The target is a bacterial Phage-Barnase-EndoU-ColicinE5/D-RelE like nuclease 3 domain-containing protein, possibly a single domain of it.

Target sequence: MLKQPYHDFDAFLKACKVRARSRVVVLRKAQDDARNDFGLKTSGEILRFIANGGLEQLEFINSKLWENNPDPSRPVIVDGYEFVSRMKRGYVALMFNKVTGYWTIKSFHISDNANLPFVDAFKKAGFISGGDNE

Starting binder, the first parent: PSRREEFERLFSQFLVERRLFLVNVPLRAARRERRAARRAARGGAEAAEEAEADAEEERREREALAASERLVEVGVRLRQ

The two are predicted to dock like this:
């Protein structure tokens, strides 16, 4: 059974919609990747993309500890999601700091998932045999 | 749901996901190239682990593409 996100995604969306004094920071690597993969050139463009419903078919993937946390005495959980936008499958990772009240977009790029597990799905459904030759 | 309906649902889902996968292939290759350029300036055990992960990703991608092409052929035959 799929686990639940650690952070409240609707709260994240609301934070992305705020026009003044944004409480959402986009890390430099996420900005660079968003530019390269989606043509989103600024933090503002990324936030507007998200606020305007750009994260279609959103799917929670996992939660994990932020490995590059500069303050390990205050661990932070990162939630990862996949989404679809204009025929591209993307990945976004986000976290919330309860002390500062700030959201961070840690990752924003096309999905690195190189799997397409439909051969197994067809076998399980009985449409092809486990012994079929290619 | 009938067997035919189950087949059509799964095959349609496969075709949609395959299209998304194909769009991402060149983008993932470009991301791998950017990572390779960065680690060429860095080196070390971490760079070696990253390079190995990239090679595995590329291998899995090639295998998925080949399998998906065969599955398109099989699915078209089963649809008839």
């Amino acid at each position: 059974m799929l686990k639940q996100p650690y952070h409240d995604f609707d709260a994240f969306l609301k934070a992305c919609k705020v026009r003044a004094r944004s409480r959402v920071v986009v890390l430099r690597k996420a900005q660079d990747d968003a530019r390269n993969d989606f043509g989103l050139k600024t933090s503002g463009e990324i936030l507007r993309f998200i606020a305007n419903g750009g994260l279609e078919q959103l799917e929670f993937i996992n939660s994990k500890l932020w490995e590059n946390n500069p303050d390990p005495s205050r661990p932070v959980i990162v939630d990862g999601y996949e989404f679809v936008s204009r025929m591209k499958r993307g990945y976004v990772a986000l976290m919330f700091n309860k002390v500062t009240g700030y959201w961070t977009i840690k990752s924003f790029h096309i999905s690195d998932n190189a799997n397409l597990p439909f051969v197994d799905a067809f076998k399980k459904a009985g449409f092809i045999s486990g012994g079929d030759n290619e | 749901p009938s067997r035919r309906e189950e087949f059509e649902r799964l095959f349609s889902q496969f075709l949609v996901e395959r299209r998304l996968f194909l769009v991402n292939v060149p983008l993932r290759a470009a991301r791998r190239e950017r990572r390779a350029a960065r680690r060429a300036a860095r080196g070390g055990a971490e760079a070696a682990e990253e390079a190995e992960a990239d090679a595995e990703e590329e291998r899995r991608e090639r295998e998925a593409l080949a399998a998906s092409e065969r599955l398109v052929e099989v699915g078209v035959r089963l649809r008839q």

All structures and changes in binding described here are computed predictions, unconfirmed by experiment.

## Position 28

What does R28I do to the binder? Predicted affinity falls sharply. Arg28, in the binder's first helix, lies against target Ile110 and Asp112 and hydrogen-bonds to the backbone of Asn113. Isoleucine touches Ser111 and Asp112, but its side chain cannot hydrogen-bond, a likely drawback beside this polar loop.

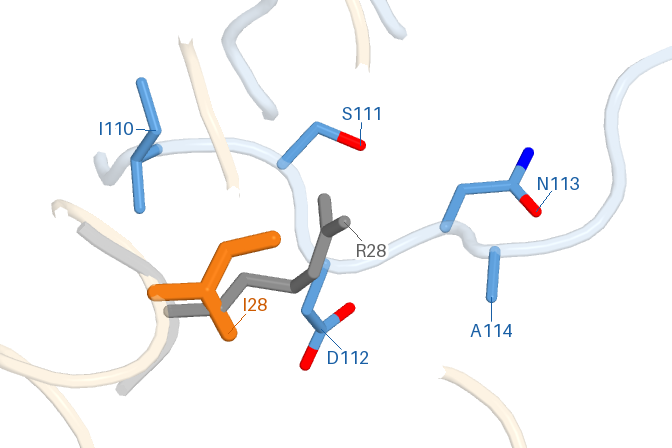
R28I beside target Ile110 to Ala114, with the old side chain gray, the new one orange and the target's residues blue. Dashes in these pictures mark polar contacts in a single prediction; the discussion ignores those that don't recur across predictions.

## Positions 27, 34 and 60

How does L27W+R34I+R60G fare? It underperforms badly in silico. Trp27 keeps leucine's contacts with target Lys88 and Ile110 and adds Asp37. Ile34 gives up arginine's salt bridge to Asp37, while Gly60 removes a marginal contact and may loosen the second helix. Any of these could contribute.

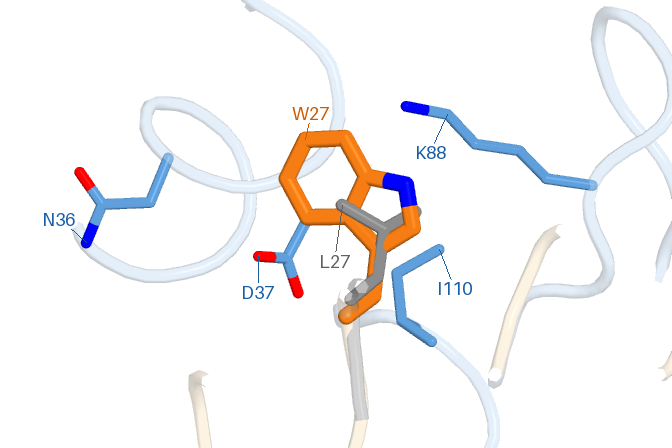
L27W with target Asn36, Asp37, Lys88 and Ile110.

## Positions 3, 7 and 13

Is R3I+F7V+Q13V stronger or weaker? It is expected to be a weaker binder. Binder Arg3 hydrogen-bonds to the backbone of target Ala125 and Gly126, and binder Phe7 rests against Phe122 and Phe127. Neither replacement holds a steady contact, although Val13 still meets Phe118. A thinner cover over these aromatic rings plausibly explains the result.

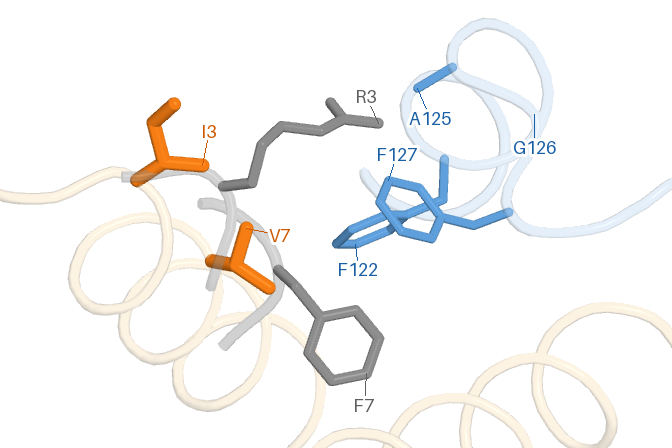
R3I+F7V with target Phe122, Ala125, Gly126 and Phe127.

## Position 6

What follows from E6L? Predicted affinity is essentially unchanged. Leucine leans on target Phe127 as glutamate did, and binder Arg3 loses its hydrogen bond to Ala125. A more hydrophobic side chain brings no evident benefit here on its own.

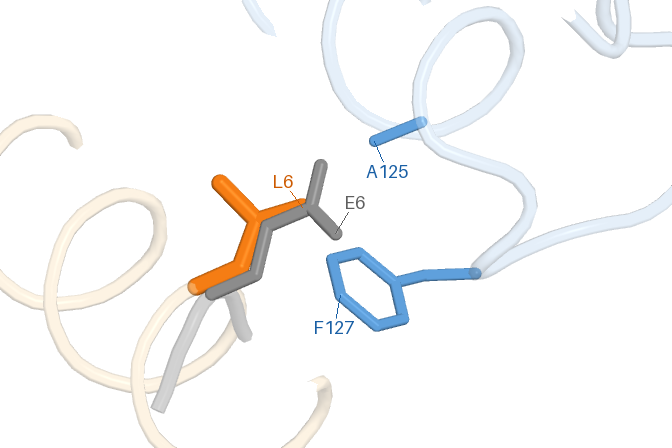
E6L with target Ala125 and Phe127.

## Position 28 again

What about R28Q? The result is a predicted loss, though milder than with isoleucine. Glutamine keeps target Ile110 and hydrogen-bonds to the backbone of Ser111 instead of Asn113. The contact with Asp112 disappears, as does binder Arg31's salt bridge to it. Polarity seems to replace only part of what arginine's length and charge provide.

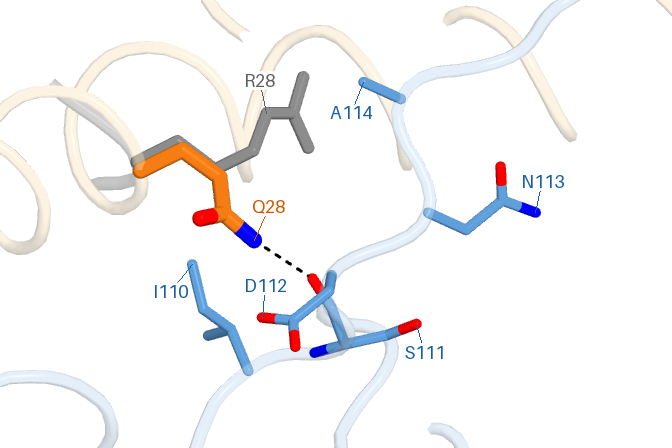
R28Q with target Ile110 to Ala114.

## Position 10

Does L10M change anything? It performs about as well as the parent in silico. Leucine sits among target Phe118, Ala121, Phe122 and Phe127, and methionine trades Phe118 for Ala125. This hydrophobic patch appears to accept either shape.

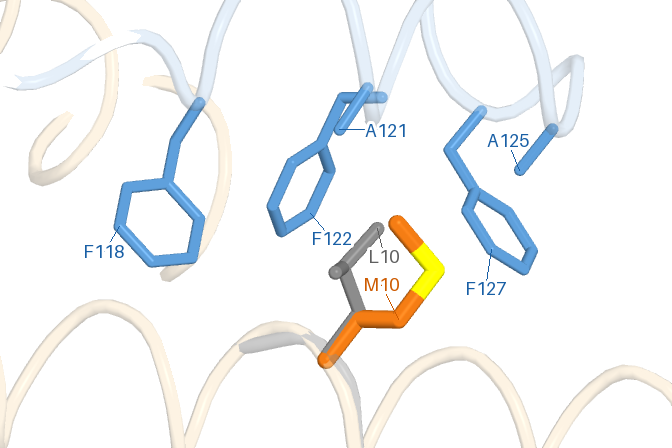
L10M with target Phe118, Ala121, Phe122, Ala125 and Phe127.

## Positions 7, 13 and 24

Where does F7R+Q13A+N24A lead? To a large predicted loss. Arg7 reaches target Ala125 and Phe127 but leaves Phe122, and binder Arg3 loses its hold on the Ala125 to Phe127 stretch. Ala13 still touches Phe118. Ala24 meets Ile110 but lacks asparagine's hydrogen bond to the Arg89 backbone. The cost cannot be assigned to one mutation.

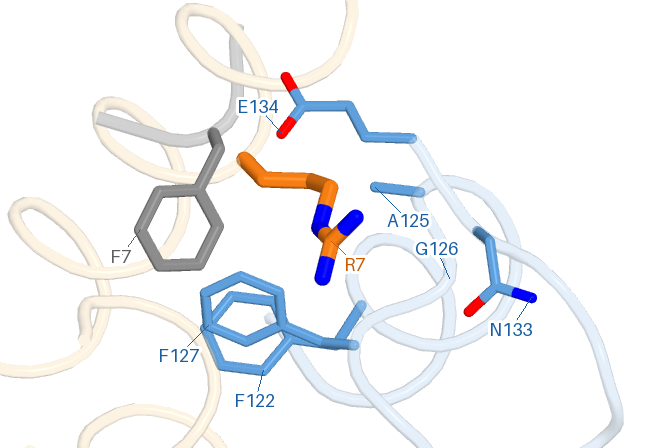
F7R with target Phe122, Ala125 to Phe127, Asn133 and Glu134.

## Position 71

How does the binder respond to L71Y? It is expected to bind far more weakly. From the second helix, Leu71 nestles against target Phe118, Val119 and Phe122. The variant cannot be placed reliably on the target, so it is only an inference that tyrosine is too bulky or polar for this spot.

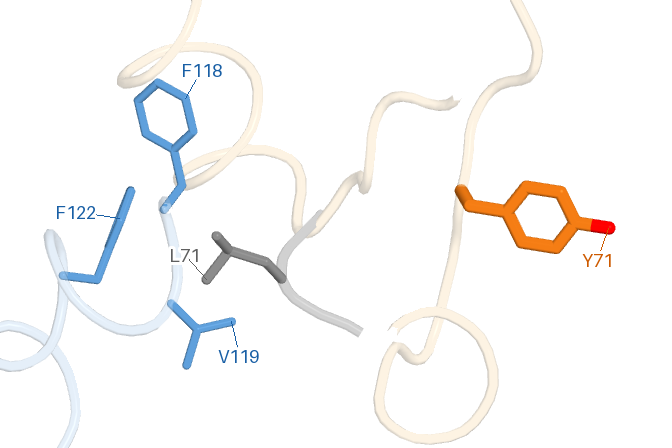
L71Y laid onto the parent's pose, with target Phe118, Val119 and Phe122.

## Positions 13, 21 and 71

What comes of Q13R+F21M+L71A? Predicted affinity drops steeply. Arg13 stays on target Phe118. Binder Phe21 spans Ala114, Asn115 and Leu116, whereas methionine reaches only Leu116, and Ala71 merely grazes Phe122 and Ile128. Reduced packing at two sites is a likely cause.

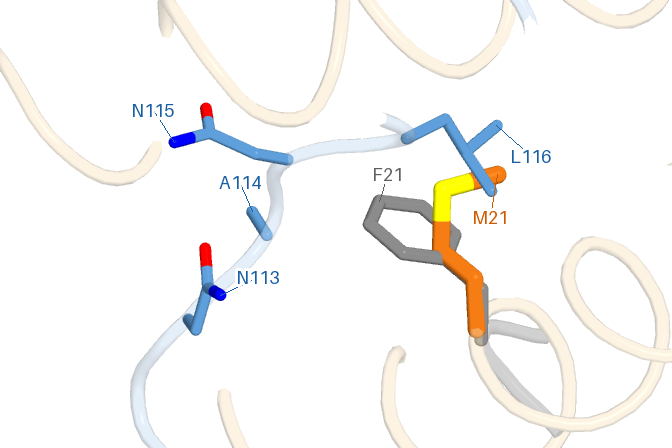
F21M with target Asn113 to Leu116.

## Positions 6, 10 and 78

And E6L+L10W+L78E? This variant outperforms the parent in silico and takes its place. Trp10 lies on target Ala121 and Phe122, Leu6 only brushes Phe127, and Glu78 gives up leucine's contact with Phe127. Elsewhere, binder Phe14 gains Phe122, Glu17 gains Pro117 and Asn24 adds a hydrogen bond to the Met87 backbone, while Arg28 loses Ile110 and Asn113.

A broad indole ring may suit the hydrophobic patch. E6L alone was neutral, but neither of the other mutations is tested separately, so the credit belongs to the combination.

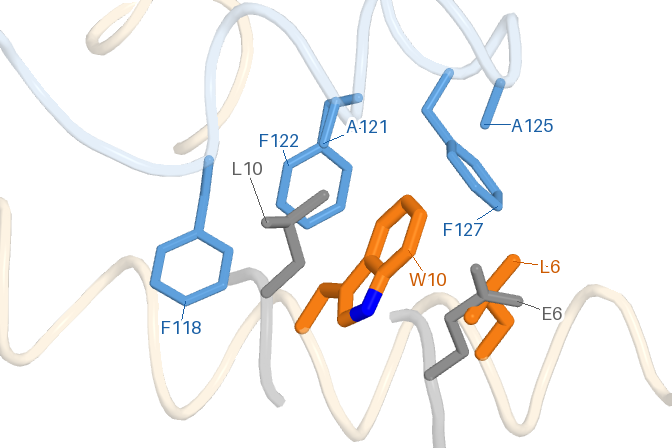
L10W+E6L with target Phe118, Ala121, Phe122, Ala125 and Phe127.

## Positions 6, 19 and 28

How does L6H+R19K+R28H compare with this parent? It is expected to be a much weaker binder. In the parent, Leu6 is at the edge of target Phe127, Arg19 lies on Met87, and Arg28 touches Asp112 and Ala114. No dependable pose emerges for the variant. The earlier substitutions at position 28 make the short, mostly neutral histidine there a suspect, without proving it.

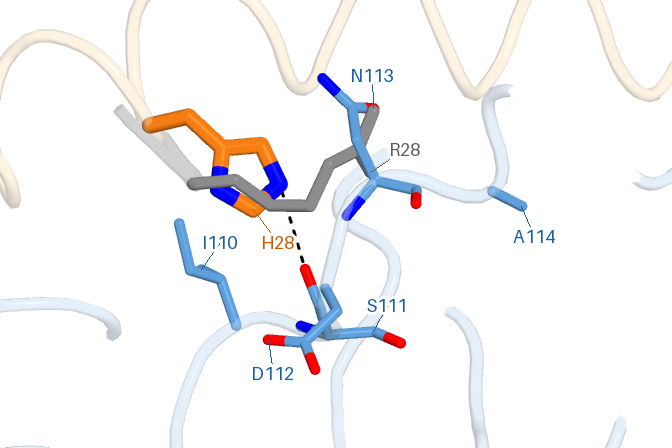
R28H with target Ile110 to Ala114.

## Position 35

What is the effect of R35K? Predicted affinity rises, and the variant becomes the parent. Lysine keeps arginine's salt bridge to target Asp112. Nearby, binder Arg38 gains a salt bridge to Asp33, but Arg31 loses one to Asp37, Arg28 leaves Asp112, and binder Asp54 comes close to that same acidic residue. These mixed shifts do not clearly explain the gain.

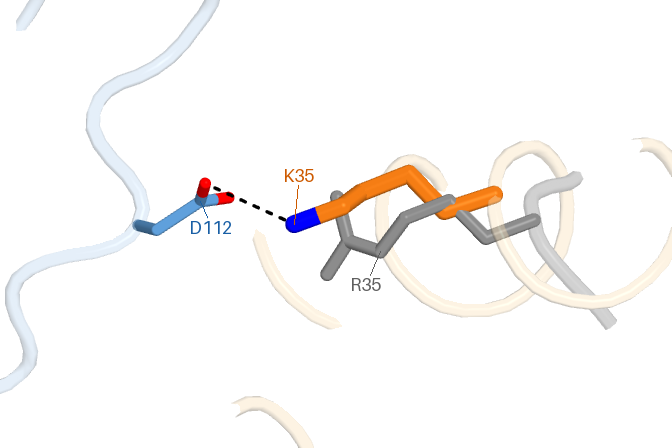
R35K with target Asp112.

## Another residue at position 28

What happens with R28D? A large predicted loss follows, and the modelled complex is too uncertain to read. Arg28 now touches only target Ala114, yet still seems to matter. Aspartate would bring a negative charge near target Asp112, so repulsion and lost reach are both plausible.

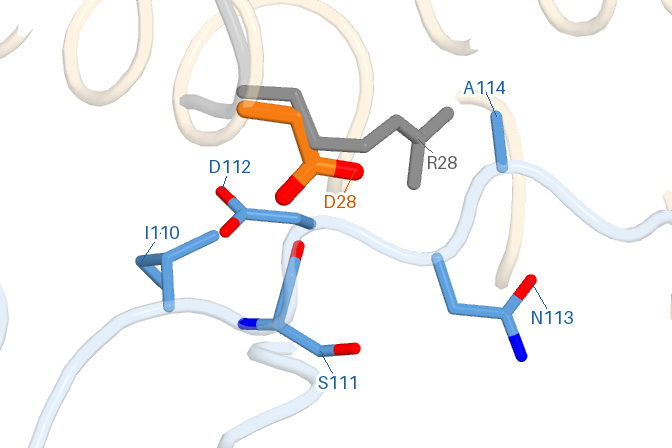
R28D laid onto the parent's pose, with target Ile110 to Ala114.

## Positions 24, 34 and 61

How does N24I+R34K+E61R turn out? It falls far below the parent in silico, with no trustworthy pose. The parent's Asn24 hydrogen-bonds to the backbone of target Met87 and Arg89, Arg34 pairs with Asp37, and Glu61 touches Ala114. Lysine preserves the charge at 34, but isoleucine cannot make asparagine's side-chain bonds, and position 61 reverses charge. Their separate effects are unknown.

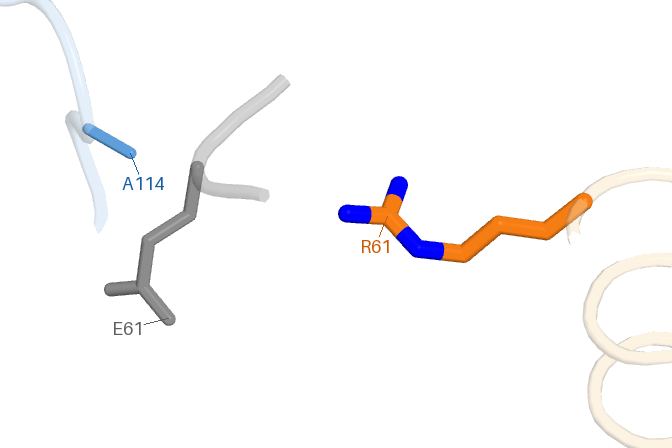
E61R laid onto the parent's pose, with target Ala114.

## Position 21

What does F21M do by itself? Predicted affinity falls. Methionine again keeps target Leu116 while losing Ala114 and Asn115, and binder Phe14 also slips off Leu116. With the mutation isolated, the result suggests that a flat aromatic ring covers this loop better than a narrow, flexible chain.

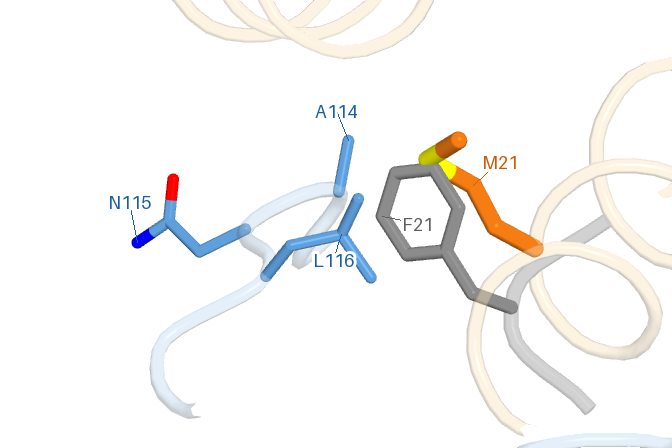
F21M with target Ala114, Asn115 and Leu116.

## Position 19

Does R19I make a difference? Predicted affinity holds about level, and the parent is retained. Arginine rests on target Met87, which isoleucine hardly reaches. That contact appears dispensable, perhaps because binder Leu20 and Val23 also cover Met87.

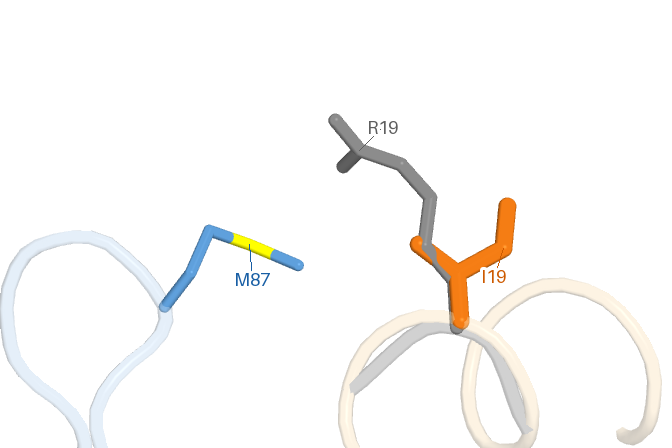
R19I with target Met87.

## What the predictions favor

The best design carries E6L+L10W+L78E+R35K. It is expected to be a stronger binder than the starting design, and its interface is modelled with confidence.

Final sequence: PSRRELFERWFSQFLVERRLFLVNVPLRAARRERKAARRAARGGAEAAEEAEADAEEERREREALAASERLVEVGVRERQ

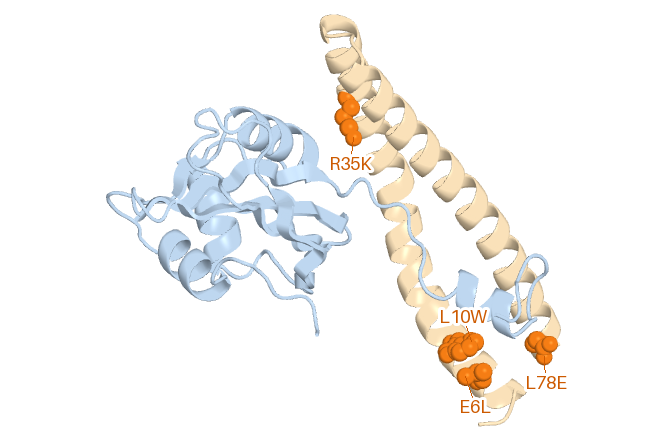
The final complex, with the target pale blue, the binder pale orange and the side chains that differ from the start as orange spheres.

The predictions favor hydrophobic cover over the target's Phe118, Phe122 and Phe127. The binder supplies it with Phe7, Trp10, Phe11, Phe14 and Leu71, while Arg3 hydrogen-bonds to the neighboring backbone. Leucine is preferred to tyrosine at 71, and phenylalanine to methionine at 21, over target Ala114 to Leu116.

Farther along the first helix, the favored designs keep Asn24 for backbone hydrogen bonds and Leu27 against target Lys88 and Ile110, though both were changed only in combinations. Glu17 pairs with target Arg89. Positive side chains face the target's Asp33, Asp37 and Asp112: arginine at 31, 34 and 38, and preferably lysine at 35. Position 28 favors arginine over every replacement tried.

Positions 6 and 19 tolerate the single swaps tested. The changes to avoid, on these predictions, are replacing Arg28, giving up the ring at 21, putting tyrosine at 71, and combinations that strip away aromatic packing or backbone hydrogen bonds.